Q: The target is the energy transducer TonB from Comamonadaceae, perhaps only one domain of it, and the binder is a 115-residue nanobody. Both chains are numbered sequentially.

Target sequence: MVAAPSAAETPQDYKQDAARHLYAAYAPLVRKGKLEPLLYGVAIVETELDVDGKVLGVQILRPPAAPEVGPWIVRMIQAASPLPAPARMGPGRFTEIWLVERAGTFQLDTLSEGQN

Starting nanobody sequence: QVQLVESGGALVQPGGSLRLSCAASGFTISNSLTRWYRQAPGKEREWVAGMFDPVGFISYEDSVKGRFTISRDDARNTVYLQMNSLKPEDTAVYYCNVKDKGDYWGQGTQVTVSS

This is the structural model for those sequences.
Amino acid sequence: MVAAPSAAETPQDYKQDAARHLYAAYAPLVRKGKLEPLLYGVAIVETELDVDGKVLGVQILRPPAAPEVGPWIVRMIQAASPLPAPARMGPGRFTEIWLVERAGTFQLDTLSEGQN
Amino acid sequence: QVQLVESGGALVQPGGSLRLSCAASGFTISNSLTRWYRQAPGKEREWVAGMFDPVGFISYEDSVKGRFTISRDDARNTVYLQMNSLKPEDTAVYYCNVKDKGDYWGQGTQVTVSS
Repeated sequence: MVAAPSAAETPQDYKQDAARHLYAAYAPLVRKGKLEPLLYGVAIVETELDVDGKVLGVQILRPPAAPEVGPWIVRMIQAASPLPAPARMGPGRFTEIWLVERAGTFQLDTLSEGQN
Repeated sequence: QVQLVESGGALVQPGGSLRLSCAASGFTISNSLTRWYRQAPGKEREWVAGMFDPVGFISYEDSVKGRFTISRDDARNTVYLQMNSLKPEDTAVYYCNVKDKGDYWGQGTQVTVSS
């Protein structure tokens, strides 16, 4: 389902809308509550969008220790395209930190509930 | 109502093979995170393998990589765990887990690897 355009006027607020979109798309994978003490991977990811929220590119700025985690994240972001259109900010890039657990669940730093 | 029923557990010799099945009813597994866990006597339940399609997520606990394969049959709404080169340390009750809106577990099936 195509997400409604974002009303965000700042990059920080836009990250909230993008993170909620990803949580809706991947609800079974979202870790509820605090993350486990030992994460499988932590990645810093940059996503480029056009004016309609189509994902133009995904780059791993800081790779996770576990090599299979990066490709998962890239596929997850691409498959969730389009993200909410950045209607007030226009096309651009944003970054997000992905916090991935061994059993396949994750949280995004923007919506993180902490770690045990 | 959601039900998960595991089957296929047996007594086998070291080096043997088994295929475990987890038949699901009440929901469609193709859009769920499906996982296998195991619990040996006196130990905590541990994650073994997981699968989430459509993004191609498949992952294994280190001690089973190369020996176990998770798969599914969408027509039968069933998840499988193919277990090869079984070792005595694989002895455990194996549980199917499905995460959707809820977190569902089957009753378990016993695998015993012994001479």

How does the starting design sit on the target?

A: TonB helps pass energy from the inner membrane to transporters in the outer membrane. In the modelled complex, the nanobody covers a mostly greasy patch: Y26, P28, L29 and V30 of the target on one side, W72 and M76 on a helix, and the stretch from R102 to T105 on the other side.

In CDR1, the binder's L33 rests against the target's L29, and its R35 lies against A103. The framework residue W47 covers the target's R102 and A103. In CDR2, the binder's F52 meets Y26, P28 and L29; V55 touches Y26 and M76 while its backbone hydrogen-bonds to R75; and F57 reaches W72 and G104. In CDR3, the side chain of K99 hydrogen-bonds to the target's backbone at P28 and V30.

Structures and binding changes alike are computed here, not measured, so whether any of these designs binds is unknown.

Q: The starting design is the first incumbent. Step one combines two mutations: S to M at position 59 in CDR2 and D to V at position 100 in CDR3. What happens?

A: The model sees no real difference, and the incumbent stays. S59 is only lightly in touch with the target's Y40 and R102; M59 settles against Y40 but leaves R102. At position 100, both D and V merely graze the target's P28. Position 100 is probably too marginal here for its charge to matter much.

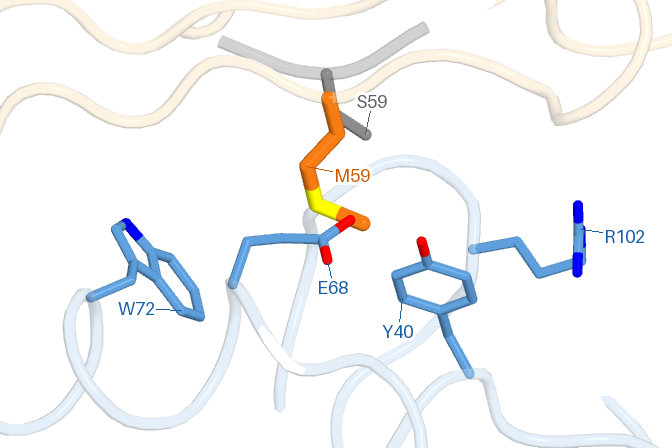
Close-up of S to M at position 59, with the old side chain gray, the new one orange, and the target's Y40, E68, W72 and R102 blue. These views use one predicted model apiece and draw its polar contacts as dashes; only those that persist from model to model count as bonds in the text.

Q: Step two changes CDR2 twice: V to I at position 55 and F to W at position 57. How does that fare?

A: It brings a large predicted gain, and the double mutant becomes the incumbent. I55 keeps V55's contacts with the target's Y26 and M76 and its backbone hydrogen bond to R75, and adds W72. W57 holds on to W72 and G104 and also reaches A103. Larger hydrophobic side chains probably suit this greasy surface, though the two mutations are not separated.

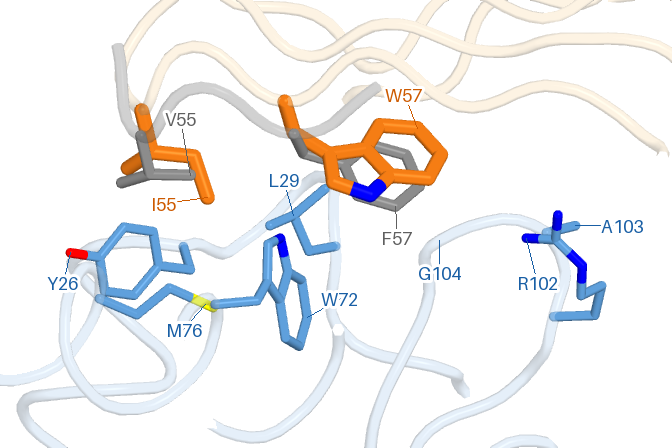
Close-up of V to I at position 55 and F to W at position 57, with the target's Y26, L29, W72, M76, R102, A103 and G104.

Q: Step three is a single mutation in CDR3, K to R at position 99. Does the model favor it?

A: No, this variant is less likely to bind, by the model, so K99 stays. R99 still hydrogen-bonds through its side chain to the target's backbone at P28 and V30, but it no longer lies against T105. Elsewhere, the binder's I55 loses Y26, while its D62 gains a salt bridge with the target's R102. Since the positive charge is kept, the lost packing is the likelier reason for the drop.

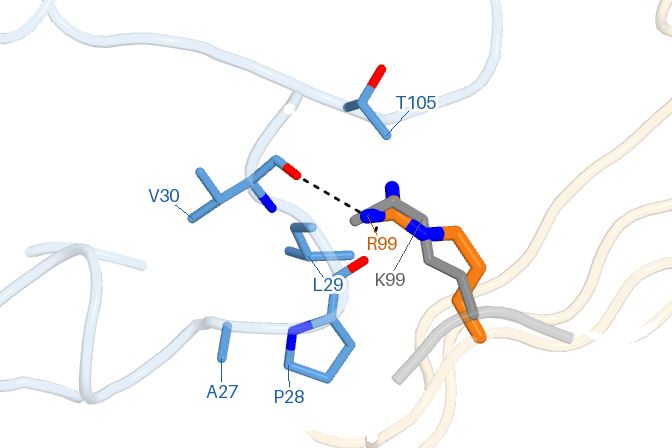
Close-up of K to R at position 99, with the target's A27, P28, L29, V30 and T105.

Q: Step four returns to the CDR2 pair, with I to W at position 55 and W to Y at position 57. What is the outcome?

A: The modelled interface deteriorates sharply, and the incumbent is unchanged. I55 had been touching the target's Y26, W72 and M76, and W57 had covered W72, A103 and G104. With both replaced, the model cannot place the binder reliably, so there are no new contacts to read. W55 may simply be too bulky for its spot, but Y57 changed too, and the blame cannot be divided.

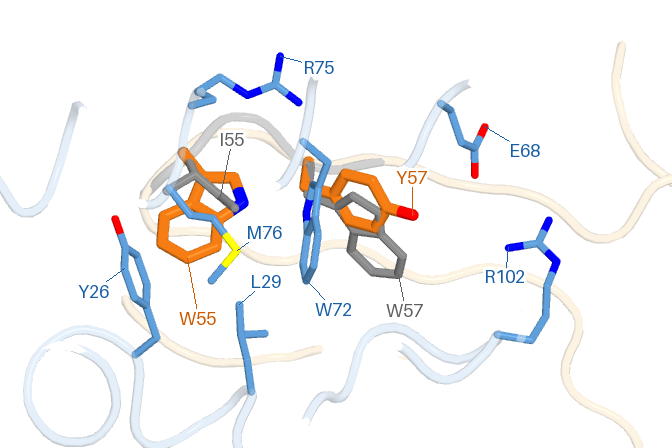
Close-up of I to W at position 55 and W to Y at position 57, laid onto the earlier design's pose, with the target's Y26, L29, E68, W72, R75, M76 and R102.

Q: Step five is I to T at position 58, also in CDR2. And here?

A: A large predicted loss follows, and I58 is retained. Neither I58 nor T58 has a lasting contact with the target, so the contacts do not explain the result. One possibility is that a greasy side chain here helps CDR2 hold its shape, which a smaller, more polar T would do less well.

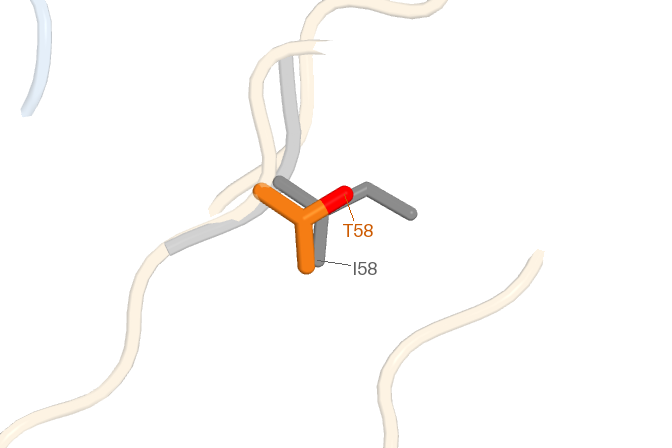
Close-up of I to T at position 58, where no target residue is close enough to be drawn.

Q: Step six moves to CDR3, with G to D at position 102. How does the model rate it?

A: The modelled interface improves, and D102 joins the incumbent. G102 has no stable partner on the target, whereas D102 comes just within reach of the target's K32. Opposite charges may help, but so faint a contact makes that a tentative reading.

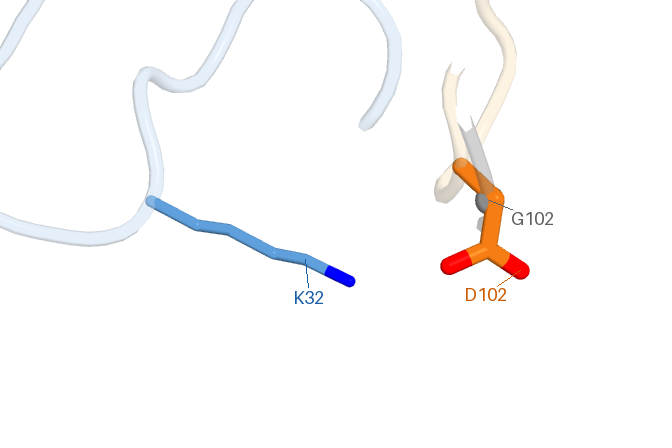
Close-up of G to D at position 102, with the target's K32.

Q: Step seven pairs I to L at position 55 with K to D at position 99. Where does that lead?

A: To a much poorer prediction, so both original residues remain. I55 had its three greasy neighbors, Y26, W72 and M76, plus the backbone bond to the target's R75. K99 had its hydrogen bonds to the backbone of P28 and V30, and lay against P28 and T105. The variant has no dependable pose. Reversing the charge at position 99 is a plausible cause, but L55 came with it.

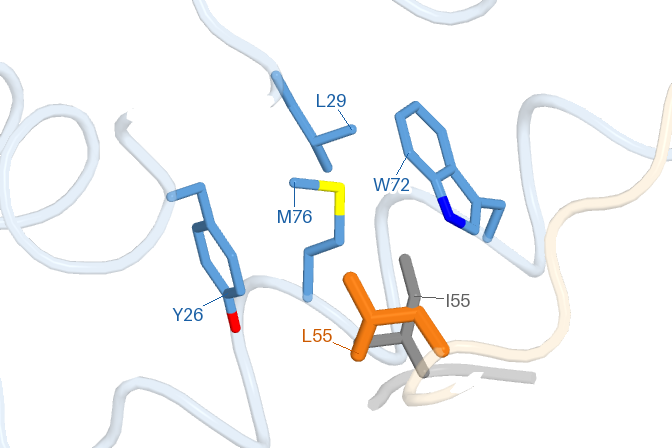
Close-up of I to L at position 55, with the target's Y26, L29, W72 and M76.

Q: Step eight tries the same two positions differently: I to V at 55 and K to Y at 99. Any better?

A: The pose holds this time, yet the variant is still far less likely to bind, by the model, and the incumbent stands. V55 keeps the target's Y26, M76 and the backbone bond to R75 but loses W72. Y99 hydrogen-bonds to the backbone of V30 and K32 instead of P28 and V30, and leans on V30, R31 and T105. The binder's L33 also picks up G104. New contacts evidently do not compensate; the smaller V55 and the lost charge at 99 may both contribute.

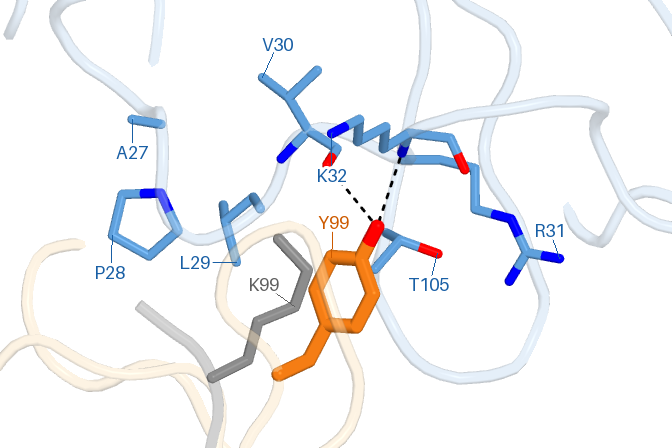
Close-up of K to Y at position 99, with the target's A27, P28, L29, V30, R31, K32 and T105.

Q: Step nine joins L to H at position 33 in CDR1 with F to M at position 52 in CDR2. What does the model say?

A: It predicts a severe loss, and neither mutation is kept. L33 had rested on the target's L29, and F52 on P28 and L29; the variant cannot be placed with confidence. A more polar H33 probably fits poorly beside L29, and M52 gives up an aromatic ring, but the two effects are not separated.

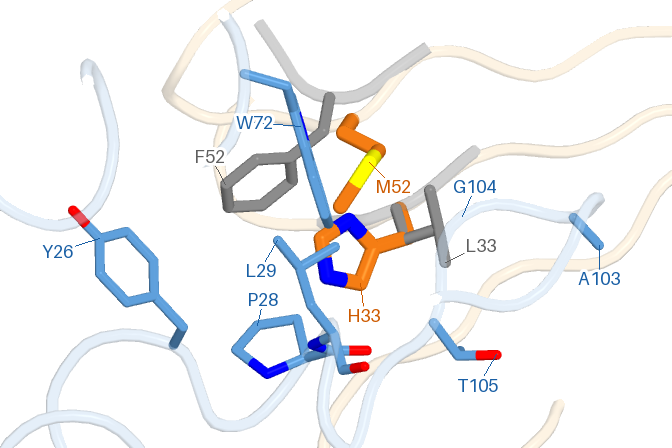
Close-up of L to H at position 33 and F to M at position 52, laid onto the earlier design's pose, with the target's Y26, P28, L29, W72, A103, G104 and T105.

Q: Step ten puts tyrosine at two CDR2 positions, W to Y at 57 and S to Y at 59. The result?

A: The modelled interface is much worse, and the incumbent remains. Y57 still meets the target's W72 and G104 but not A103. S59 had hydrogen-bonded to E68 and R102; Y59 bonds instead to the backbone of R102, A103 and G104 and covers the last two. Meanwhile the binder's W47 loses R102, as does the backbone of its Y60. The bulk of Y59 may have displaced these neighbors, though Y57 could share the blame.

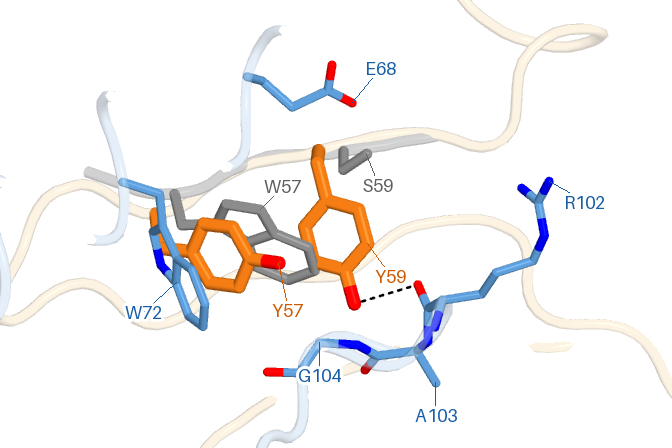
Close-up of W to Y at position 57 and S to Y at position 59, with the target's E68, W72, R102, A103 and G104.

Q: Step eleven changes CDR3 twice, with D to T at position 100 and K to Q at position 101. How does it compare?

A: It is more likely to bind, by the model, and becomes the incumbent. T100 grazes the target's A27 and P28 just as D100 did. K101 had a backbone hydrogen bond to the target's K32; Q101 gives that up and rests against A27. Removing a positive charge near K32 may help, but the mutations were made together.

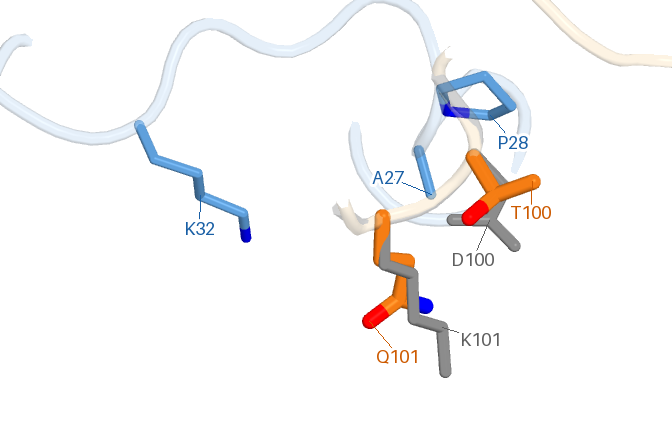
Close-up of K to Q at position 101 and D to T at position 100, with the target's A27, P28 and K32.

Q: Step twelve is T to L at position 34 in CDR1. Does it matter?

A: Hardly: the prediction is level with the incumbent, which stays. Neither T34 nor L34 has a steady contact with the target, which fits the flat result.

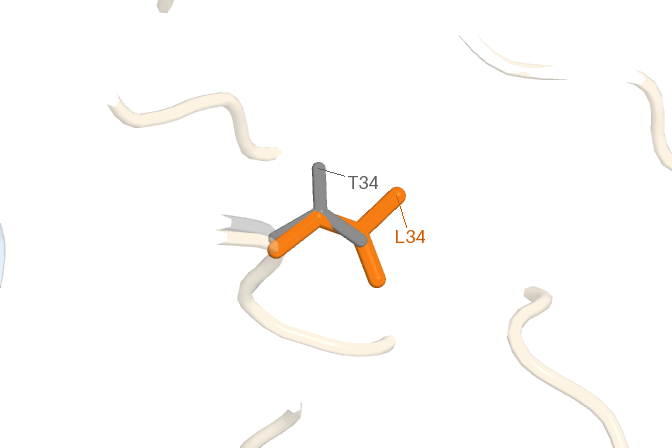
Close-up of T to L at position 34, where no target residue is close enough to be drawn.

Q: Step thirteen brings together I to T at position 58 and K to R at position 99. What then?

A: There is a clear predicted loss, and nothing is carried forward. T58 now brushes the target's W72, but I55 loses that same residue. R99 keeps its bonds to the backbone of P28 and V30 without lying against P28 or T105, while Q101 gains a backbone bond to K32. Weaker packing is a reasonable explanation, with the shares of the two mutations unknown.

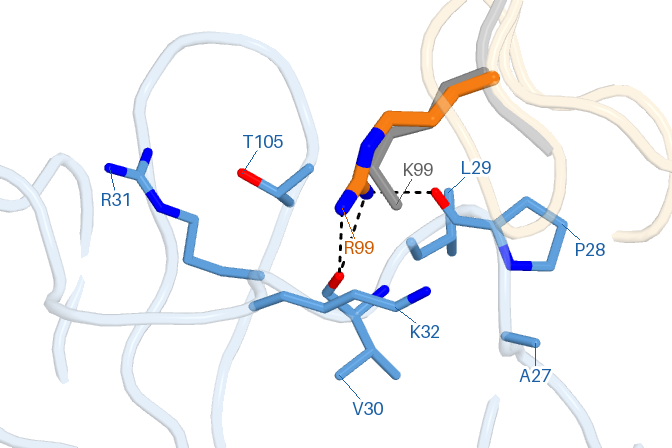
Close-up of K to R at position 99, with the target's A27, P28, L29, V30, R31, K32 and T105.

Q: Step fourteen pairs K to R at position 99 with T to L at position 34. Same story?

A: Not quite: the model puts it on a par with the incumbent, which is retained. Here R99 keeps both the backbone bonds to P28 and V30 and the packing against P28 and T105, and Q101 again gains its backbone bond to K32. R99 seems tolerable when that packing survives.

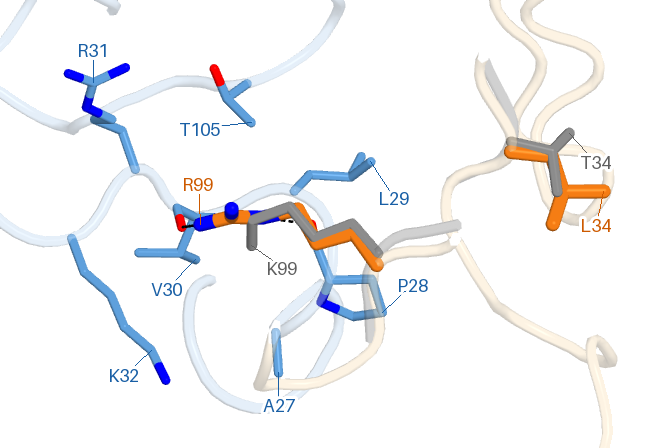
Close-up of K to R at position 99 and T to L at position 34, with the target's A27, P28, L29, V30, R31, K32 and T105.

Q: Step fifteen is F to W at position 52. Is a larger aromatic welcome?

A: No, the predicted loss is large, and F52 stays. F52 touches the target's Y26, P28 and L29, while the W52 variant has no trustworthy pose. The extra size is probably the problem, since the side chain is still aromatic.

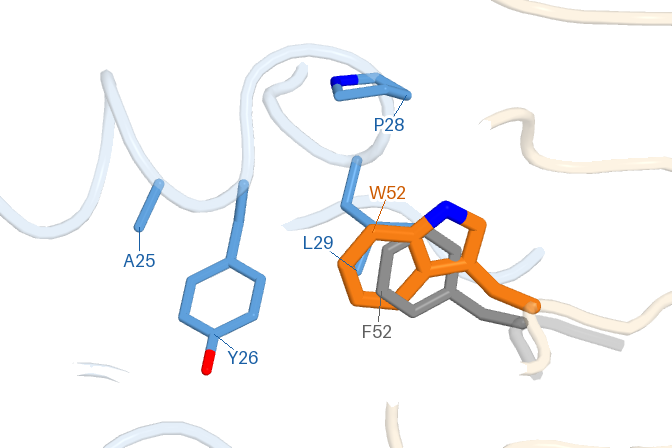
Close-up of F to W at position 52, with the target's A25, Y26, P28 and L29.

Q: Step sixteen is F to Y at the same position, 52. And this one?

A: No meaningful change is predicted, and the incumbent holds. Y52 keeps all three of F52's neighbors, Y26, P28 and L29. A ring of similar size appears to be enough, and the added polar group neither helps nor hurts.

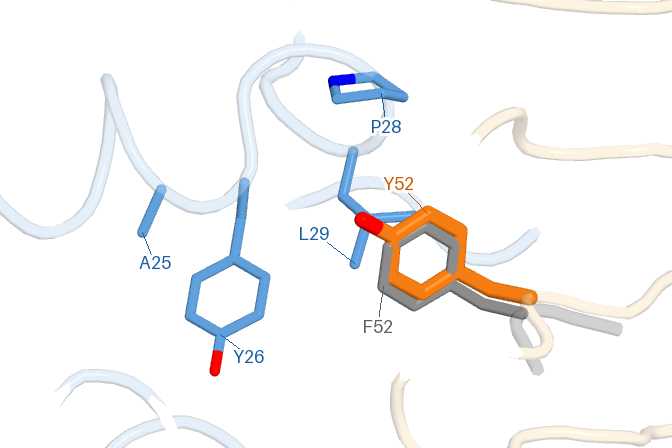
Close-up of F to Y at position 52, with the target's A25, Y26, P28 and L29.

Q: Which design stands at the end, and how does it differ from the start?

A: The incumbent from step eleven is the overall best, with a large predicted gain over the start. It carries I55, W57, T100, Q101 and D102.

Final nanobody sequence: QVQLVESGGALVQPGGSLRLSCAASGFTISNSLTRWYRQAPGKEREWVAGMFDPIGWISYEDSVKGRFTISRDDARNTVYLQMNSLKPEDTAVYYCNVKTQDDYWGQGTQVTVSS

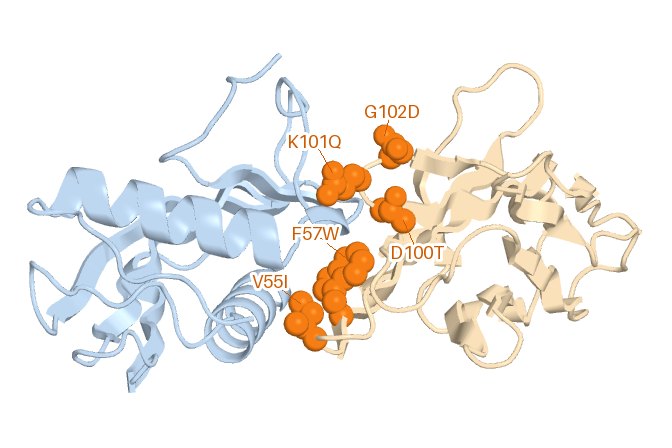
The whole final complex, with the target pale blue, the binder pale orange, and the side chains that differ from the start shown as orange spheres.

Q: So what does this target want from a binder?

A: The predictions favor greasy side chains of the right size against Y26, P28, L29, W72 and M76 of the target. At binder position 52, F or Y serves, while W is disfavored; M failed only alongside H33. Position 33 keeps L, with H untested alone. Position 55 favors I and position 57 favors W, but every mutation there came with another, so their separate worth is unsettled.

At position 99, a long, positively charged side chain suits the target's backbone at P28 and V30. K is the safer choice; R ranges from level to worse, and D and Y did badly, though only in pairs. Position 59 does well with a small S that can bond to E68 and R102; M was tolerated early on, while Y fell with Y57.

Near the target's K32, the predictions favor D at position 102 and, as a pair, T100 and Q101. I58 is worth keeping despite touching nothing steadily, whereas position 34 accepts T or L. Above all, avoid oversized or polar replacements in the greasy core, and don't assume that a new contact repays a lost one.